User: A phenylalanine sits in a loop of this bacterial transcriptional regulator, beside a helix rich in glutamate. What does a nanobody need to bind there?

Target: MPTISMFYGILVLMFYRDNRRHHLPHIHVRYQGVEAAIAIDDGRIFDGELPPKQLKMVQAWIEIHKEELMVDWELAVNGEDPFRIAPLQ

Starting nanobody: QLQLVESGGGLVQAGGSMRLSCAASRNFIVNYMGWHRQAPGKQRELVAKIYGDQTAYADSVKGRFTISRDNTKNTVYLQMNSLKVEDTAVYYCAALLKSDLQMYWGQGTQVTVSS

A model of the two together, with the target as the first chain:
Amino acid sequence: MPTISMFYGILVLMFYRDNRRHHLPHIHVRYQGVEAAIAIDDGRIFDGELPPKQLKMVQAWIEIHKEELMVDWELAVNGEDPFRIAPLQ
Amino acid sequence: QLQLVESGGGLVQAGGSMRLSCAASRNFIVNYMGWHRQAPGKQRELVAKIYGDQTAYADSVKGRFTISRDNTKNTVYLQMNSLKVEDTAVYYCAALLKSDLQMYWGQGTQVTVSS
């Protein structure tokens, strides 16, 4: 379960071959004991939860890095290691 | 549709060098391009990627391979030095098309390293 970024106490992860249950390109985020699955296309939570402030930060980060996230998704669904992506600054 | 054309593959002796090229169709905007390879009986693996000015490499090729981009031609190159028999594979070019955020793949070029 590779970590692809970390910022402001938020861990961003992308699982290998995670397209088996959810075909929608997505990331997982963890923050202070909670976890959410978040769609790359529009930043919506479709599983779990995240506090509103952290969700806004993740959504902004997704928009900045959308091309990189889609590359990482394609790598991960094929069992290849995703690249690390620059944190939100 | 976005087309990717690889060239430069072939046969080379171990210790030798080879340069691969991949050109993306002129009318398409790509920021990400990368090289992958697949050896017989193995899964396809990333070799090198370029995104803007940033590059990254698989550990197995660091210090031997260099990815570069011609800023004017939507073309990426892979310079392969100090080649080993283990580098024998079909090498695929990949690019992410900006307009649809989909990954596109070339047909591949064979690189064979003989001892």

Model: The structures and binding effects described here are plausible, but all are computed rather than measured. Numbering runs sequentially along each chain, with no antibody scheme, and every residue mentioned from 66 to 85 belongs to the target.

That phenylalanine is Phe83, which initially meets the binder's Leu46 and Lys49. On the target helix, Met70 and Val71 offer nonpolar surface to the binder's CDR3 loop. Binder Asn31 and Tyr51 hydrogen-bond to target Glu67, and framework His36 to target Glu80.

User: What happens with Tyr32 to Gln in CDR1 and Leu96 to Met in CDR3?

Model: The pair is predicted to weaken binding, so the start remains the current lead. Tyr32 rests on target Val71, and Leu96 on Glu67, Met70 and Val71. The new design cannot be placed reliably, leaving its contacts unknown.

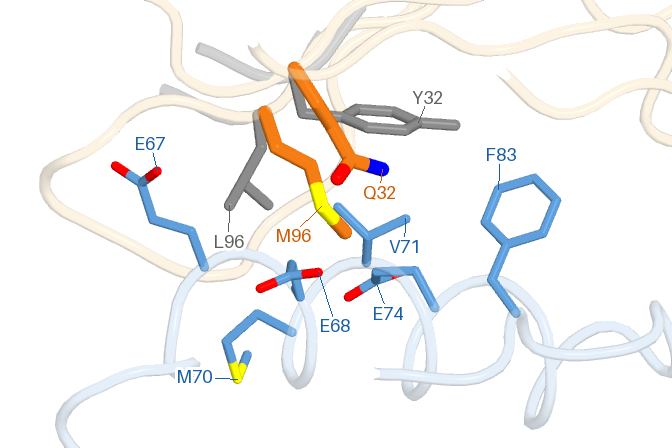
Tyr32 to Gln and Leu96 to Met overlaid on the earlier pose, with old side chains gray, new ones orange and target residues, including Met70 and Val71, blue. These views use one predicted model apiece and draw its polar contacts as dashes; the description keeps to bonds found in a majority of the models.

User: And Asn31 to Leu with Leu101 to Phe?

Model: This design is predicted to strengthen binding greatly and becomes the current lead. Leu31 trades a hydrogen bond to target Glu67 for packing against Glu67 and Val71, while Phe101 keeps Met70 and leaves Lys66. The pose shifts, moving binder Tyr32 from Val71 to Leu75 and Phe83, with a hydrogen bond to Glu80. Better nonpolar fit may explain the gain, though neither mutation can be credited alone.

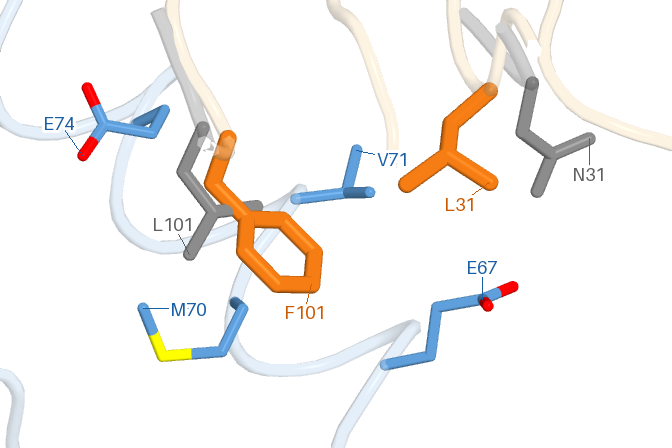
Asn31 to Leu and Leu101 to Phe near target Glu67, Met70 and Val71, with the old binder overlaid on the new pose.

User: What about Lys49 to Arg and Tyr51 to Ile, in CDR2?

Model: Binding is predicted to weaken. Arg49 gains a salt bridge to target Glu80 but leaves Phe83, and Ile51 lacks the tyrosine's contact with Glu68. Binder His36 also loses its hydrogen bond to Glu80, so the new bridge may come at a neighbour's expense.

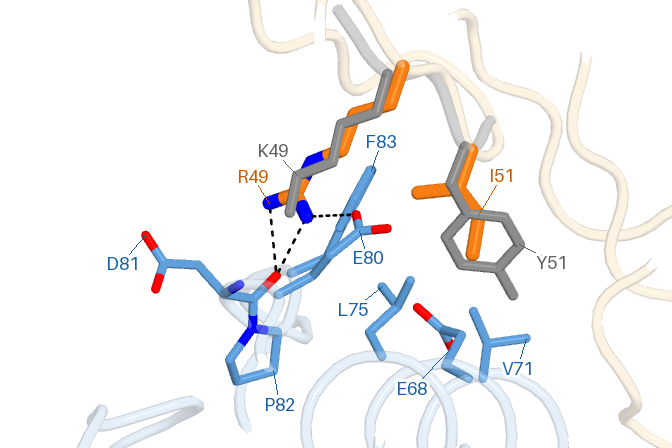
Lys49 to Arg and Tyr51 to Ile beside target Glu68, Glu80 and Phe83.

User: Gln54 to Asp with Leu96 to Arg?

Model: These are predicted to weaken binding sharply. In the current lead, Gln54 lies against target Phe83 and hydrogen-bonds to the Arg84 backbone, while Leu96 meets Glu74. No dependable pose emerges to show which mutation does the harm.

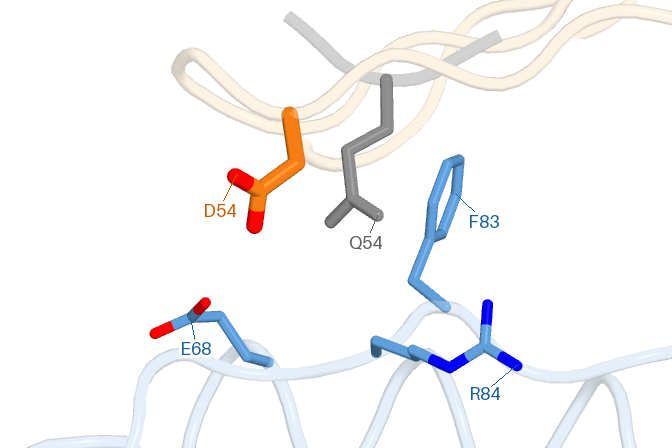
Gln54 to Asp near target Glu68, Phe83 and Arg84.

User: How do Tyr32 to Phe and Ile50 to Tyr fare?

Model: Much weaker binding is predicted. Phe32 still touches target Leu75 and Phe83 but has no hydroxyl to bond with Glu80. Position 50 only grazes Phe83 either way. The missing bond is a likely cause, although a bulkier residue 50 could also disturb the nanobody itself.

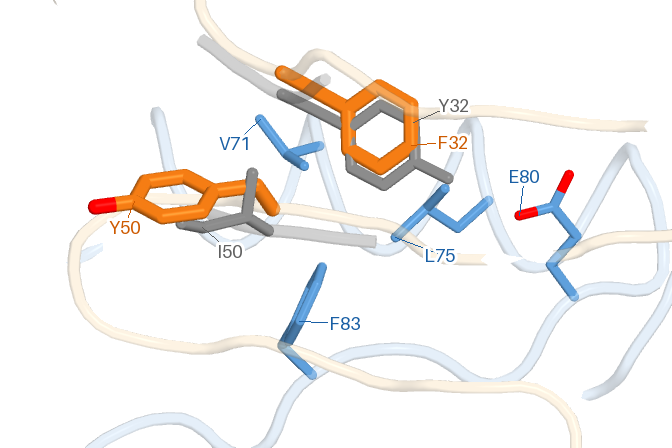
Tyr32 to Phe and Ile50 to Tyr beside target Leu75, Glu80 and Phe83.

User: What of Leu31 to Asn with Phe101 to Lys?

Model: That is predicted to weaken binding greatly. The design's placement is uncertain, but polar side chains replace those covering target Val71 and Met70, and presumably suit that greasy patch poorly.

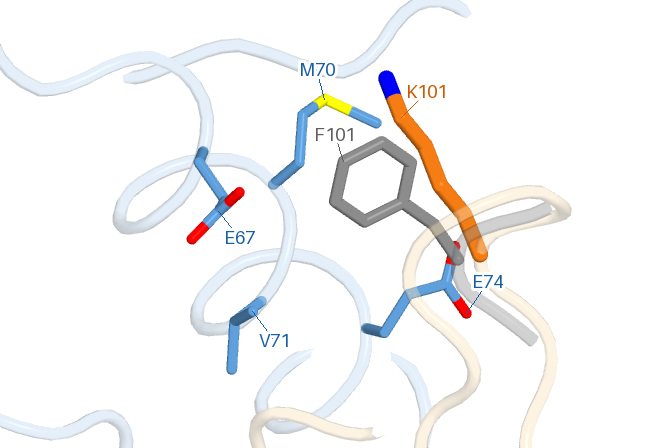
Phe101 to Lys overlaid on the earlier pose, near target Met70 and Val71.

User: And Leu31 to Asn with Tyr51 to Arg?

Model: This pairing is predicted to weaken binding. Asn31 hydrogen-bonds to target Glu67, and Arg51 forms salt bridges with Glu68 and Asp72 and bonds to the Arg84 backbone. Both positions let go of Val71, however. Although binder Leu96 picks it up, the polar gains seem not to repay the lost packing.

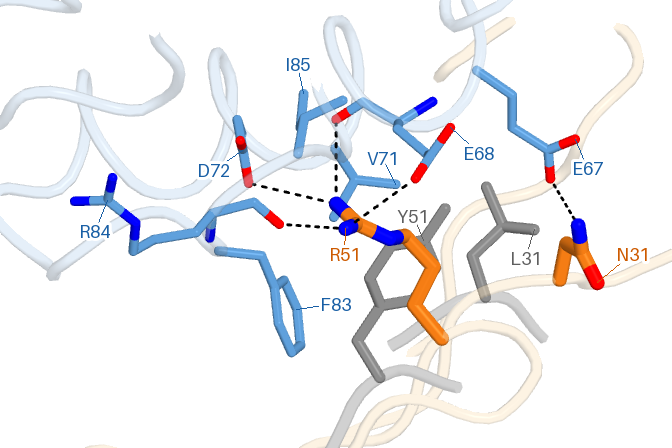
Leu31 to Asn and Tyr51 to Arg among target Glu67, Glu68, Val71 and Asp72.

User: What do Gly52 to Lys and Gln102 to Lys do?

Model: They are predicted to strengthen binding, and both carry forward into the current lead. Neither original residue touches the target steadily. Lys52 now brushes Glu67 and Glu68, Lys102 brushes Glu74, and binder Leu96 gains Val71. With the lysines making such light contact, general attraction to the acidic helix is a reasonable explanation.

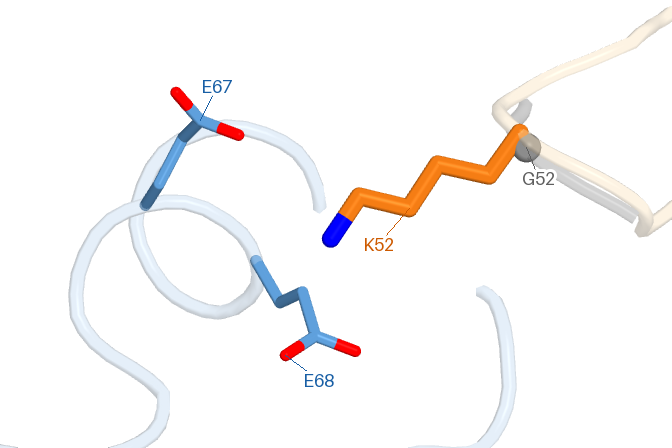
Gly52 to Lys beside target Glu67 and Glu68.

User: Tyr32 to His with Tyr51 to Val?

Model: Predicted binding weakens greatly. His32 keeps target Leu75 and Phe83 but misses the Glu80 hydrogen bond. Val51 retains only Phe83, where tyrosine also reaches Glu67, Glu68 and Val71. Both replacements may simply be too short.

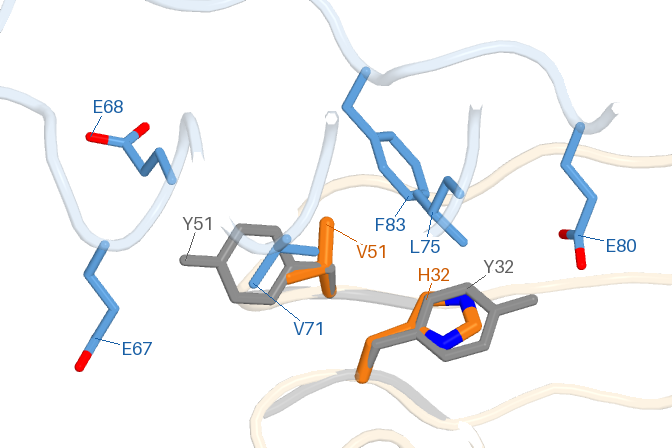
Tyr32 to His and Tyr51 to Val near target Val71, Glu80 and Phe83.

User: How about Ile50 to Asp and Tyr51 to Trp?

Model: Binding is predicted to stay about the same, so the current lead stands. Trp51 loses the hydrogen bond to target Glu67 but spreads over Glu67, Glu68, Val71 and Phe83, suggesting that another large ring can serve here. Position 50 remains peripheral.

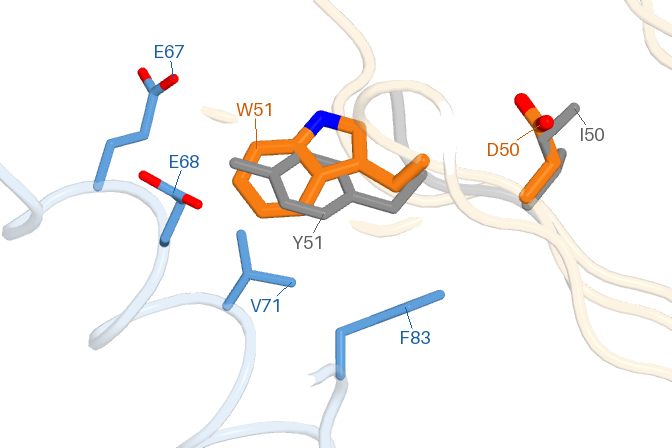
Ile50 to Asp and Tyr51 to Trp beside target Glu68, Val71 and Phe83.

User: And Lys52 to Arg with Phe101 to Ser?

Model: Together they are predicted to weaken binding severely. Arg52 turns light contacts into salt bridges with target Glu67 and Glu68, but Ser101 meets Glu74 instead of Glu67 and Met70. Losing the ring probably outweighs the added charge pairing.

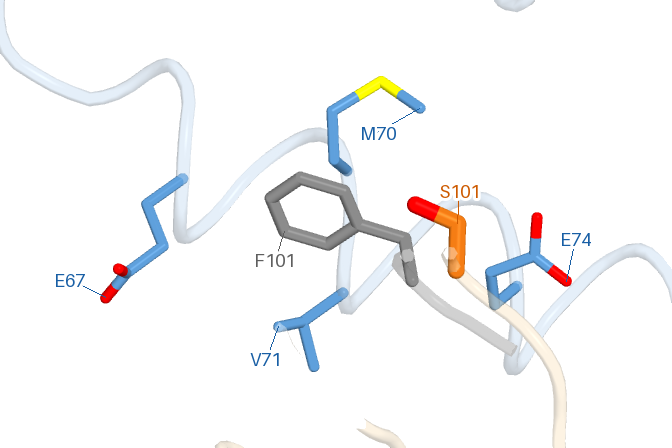
Phe101 to Ser near target Glu67, Met70 and Glu74.

User: What follows from Leu31 to His and Tyr51 to Glu?

Model: A large weakening is predicted, with no trustworthy pose. Both original residues cover target Val71, and a glutamate at 51 would face Glu67 and Glu68, so lost packing and repulsion are possible causes.

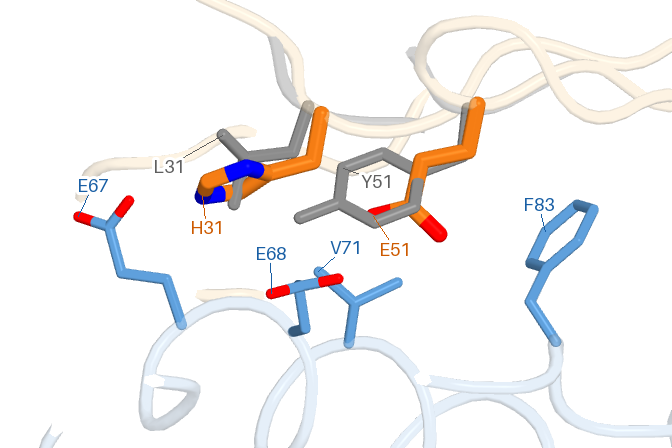
Leu31 to His and Tyr51 to Glu near target Glu67, Glu68 and Val71.

User: Lys49 to Arg with Lys102 to Phe?

Model: The design is predicted to weaken binding. Arg49 reproduces the lysine's contacts with target Glu80, Asp81 and Phe83, and position 102 still only skims Glu74. Binder Leu96 loses Val71, but otherwise the contacts explain little. Removing a positive charge may matter.

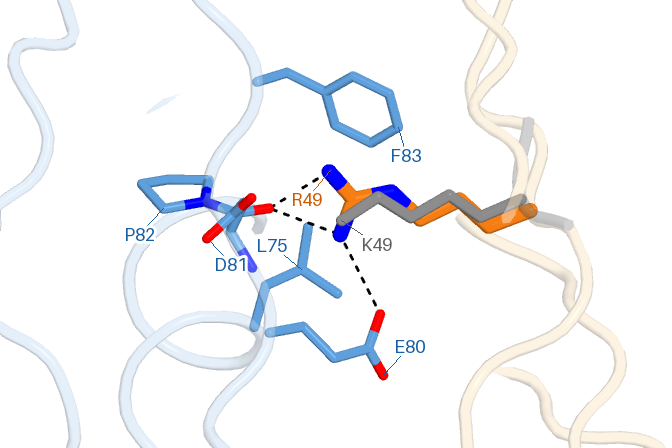
Lys49 to Arg beside target Glu80, Asp81 and Phe83.

User: What about Leu31 to Trp and Tyr32 to Arg?

Model: These are predicted to weaken binding greatly. Trp31 keeps target Glu67 and Val71, while Arg32 keeps Leu75 and Phe83 and swaps the Glu80 hydrogen bond for a salt bridge. Yet binder His36 loses its bond to Glu80, and binder Lys98 its bridge to Glu67, perhaps through crowding.

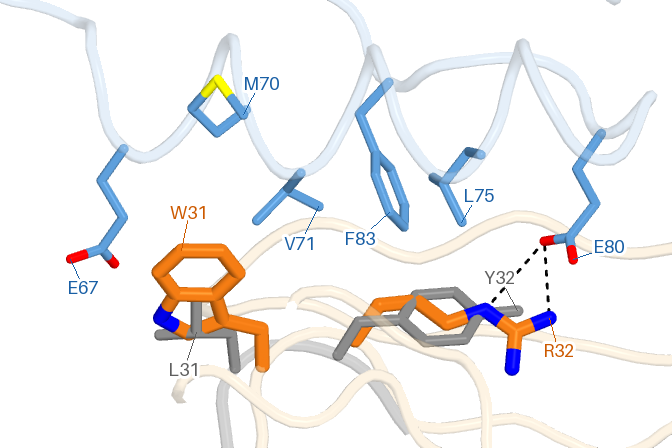
Leu31 to Trp and Tyr32 to Arg among target Glu67, Val71, Leu75 and Glu80.

User: And Leu31 to Phe with Tyr51 to Asn?

Model: Far weaker binding is predicted, and the design's position on the target is unresolved. Asparagine seems too small to span target Glu68, Val71 and Phe83 as tyrosine does, while Phe31 might fit against Val71 less well than leucine.

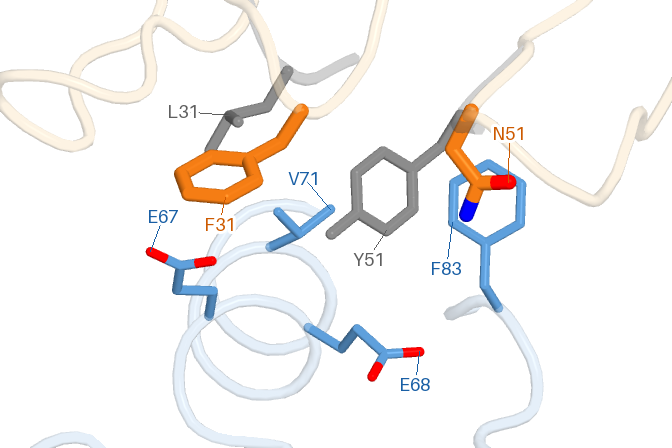
Leu31 to Phe and Tyr51 to Asn near target Glu67, Val71 and Phe83.

User: How do Leu96 to Ile and Lys98 to Arg compare?

Model: They are predicted to strengthen binding, making this design the current lead. Ile96 keeps target Glu74 and exchanges Val71 for Leu75, while Arg98 preserves the salt bridge to Glu67. Elsewhere, binder Lys52 gains a bridge to Glu68, and binder Met103 settles against Glu74 with a backbone hydrogen bond. The benefit may lie in this broader tightening.

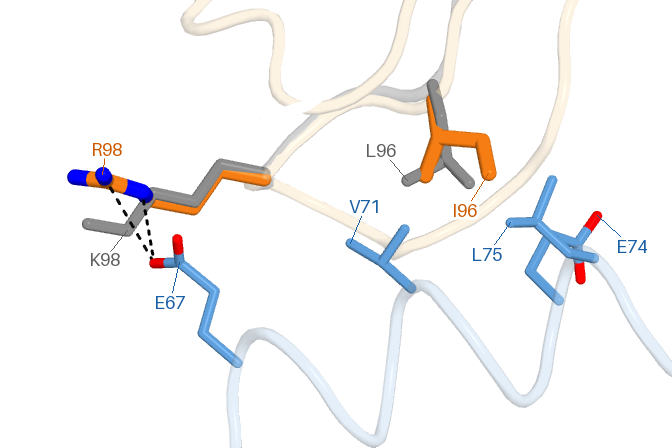
Leu96 to Ile and Lys98 to Arg beside target Glu67, Glu74 and Leu75.

User: Tyr32 to Thr with Phe101 to Asn?

Model: Binding is predicted to weaken sharply. Thr32 loses the bond to target Glu80 and scarcely reaches Leu75 or Phe83. Asn101 still touches Met70 and bonds to its backbone, but leaves Glu67. Small polar groups appear unable to replace these rings.

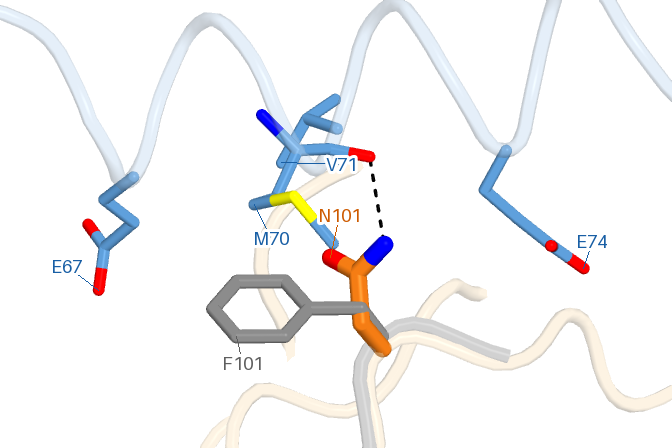
Phe101 to Asn near target Glu67 and Met70.

User: What of Ile96 to Thr and Phe101 to Leu?

Model: The prediction is a large weakening. Thr96 loses target Leu75 and only grazes Val71 and Glu74, while Leu101 holds Met70 without Glu67. Reduced nonpolar coverage of the helix is the likely cost.

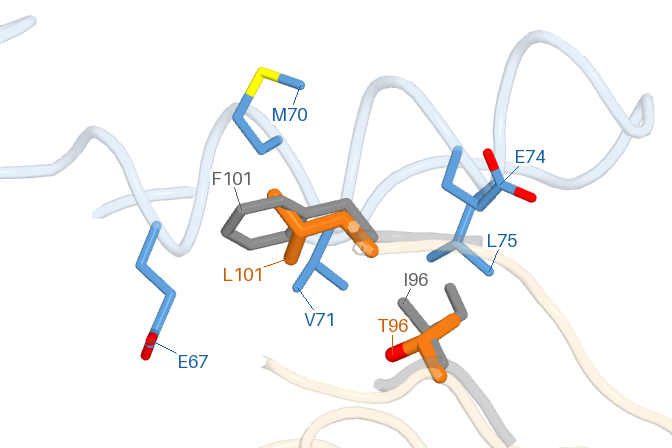
Ile96 to Thr and Phe101 to Leu beside target Met70, Glu74 and Leu75.

User: And Ile96 to Leu with Met103 to Lys?

Model: This is predicted to weaken binding. Leu96 returns from target Leu75 to Val71. Lys103 gives up Glu74 and Asn78 for a salt bridge with Glu80, and binder His36 loses its bond there, suggesting competition for that carboxylate.

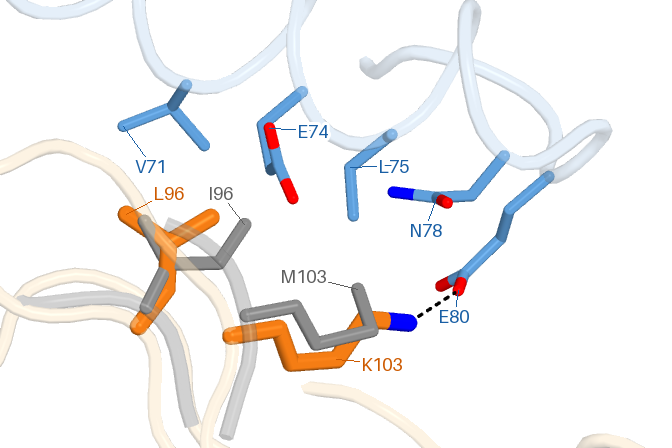
Ile96 to Leu and Met103 to Lys near target Glu74, Asn78 and Glu80.

User: Which design ranks best overall?

Model: The one combining Asn31 to Leu, Gly52 to Lys, Leu96 to Ile, Lys98 to Arg, Leu101 to Phe and Gln102 to Lys. Together these are predicted to strengthen binding greatly over the start, with a confidently modelled interface.

Its sequence: QLQLVESGGGLVQAGGSMRLSCAASRNFIVLYMGWHRQAPGKQRELVAKIYKDQTAYADSVKGRFTISRDNTKNTVYLQMNSLKVEDTAVYYCAAILRSDFKMYWGQGTQVTVSS

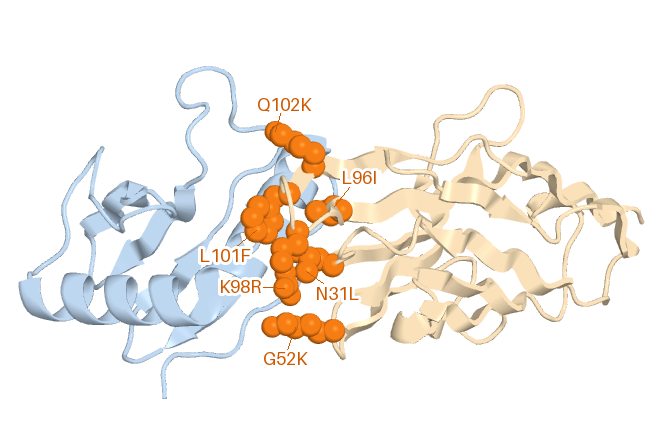
The whole complex, with the target pale blue, the binder pale orange and side chains differing from the start as orange spheres.

User: So what does this target want from a binder?

Model: The predictions favor nonpolar cover over target Met70, Val71, Leu75 and Phe83. The binder supplies it with leucine at 31, isoleucine at 96, phenylalanine at 101 and a large aromatic at 51. Tyrosine is favored at 32, where its ring packs and its hydroxyl reaches target Glu80. Binder His36, Lys49 and Gln54 hold the target loop through polar bonds, while Met103 lies along Glu74 and Asn78.

Around that core, they favor positive side chains at 52, 98 and 102, facing the helix's glutamates. They disfavor small or polar replacements for the rings, and salt bridges gained at the cost of packing or of the His36 bond. Because the mutations come in pairs, these preferences for individual positions remain inferences.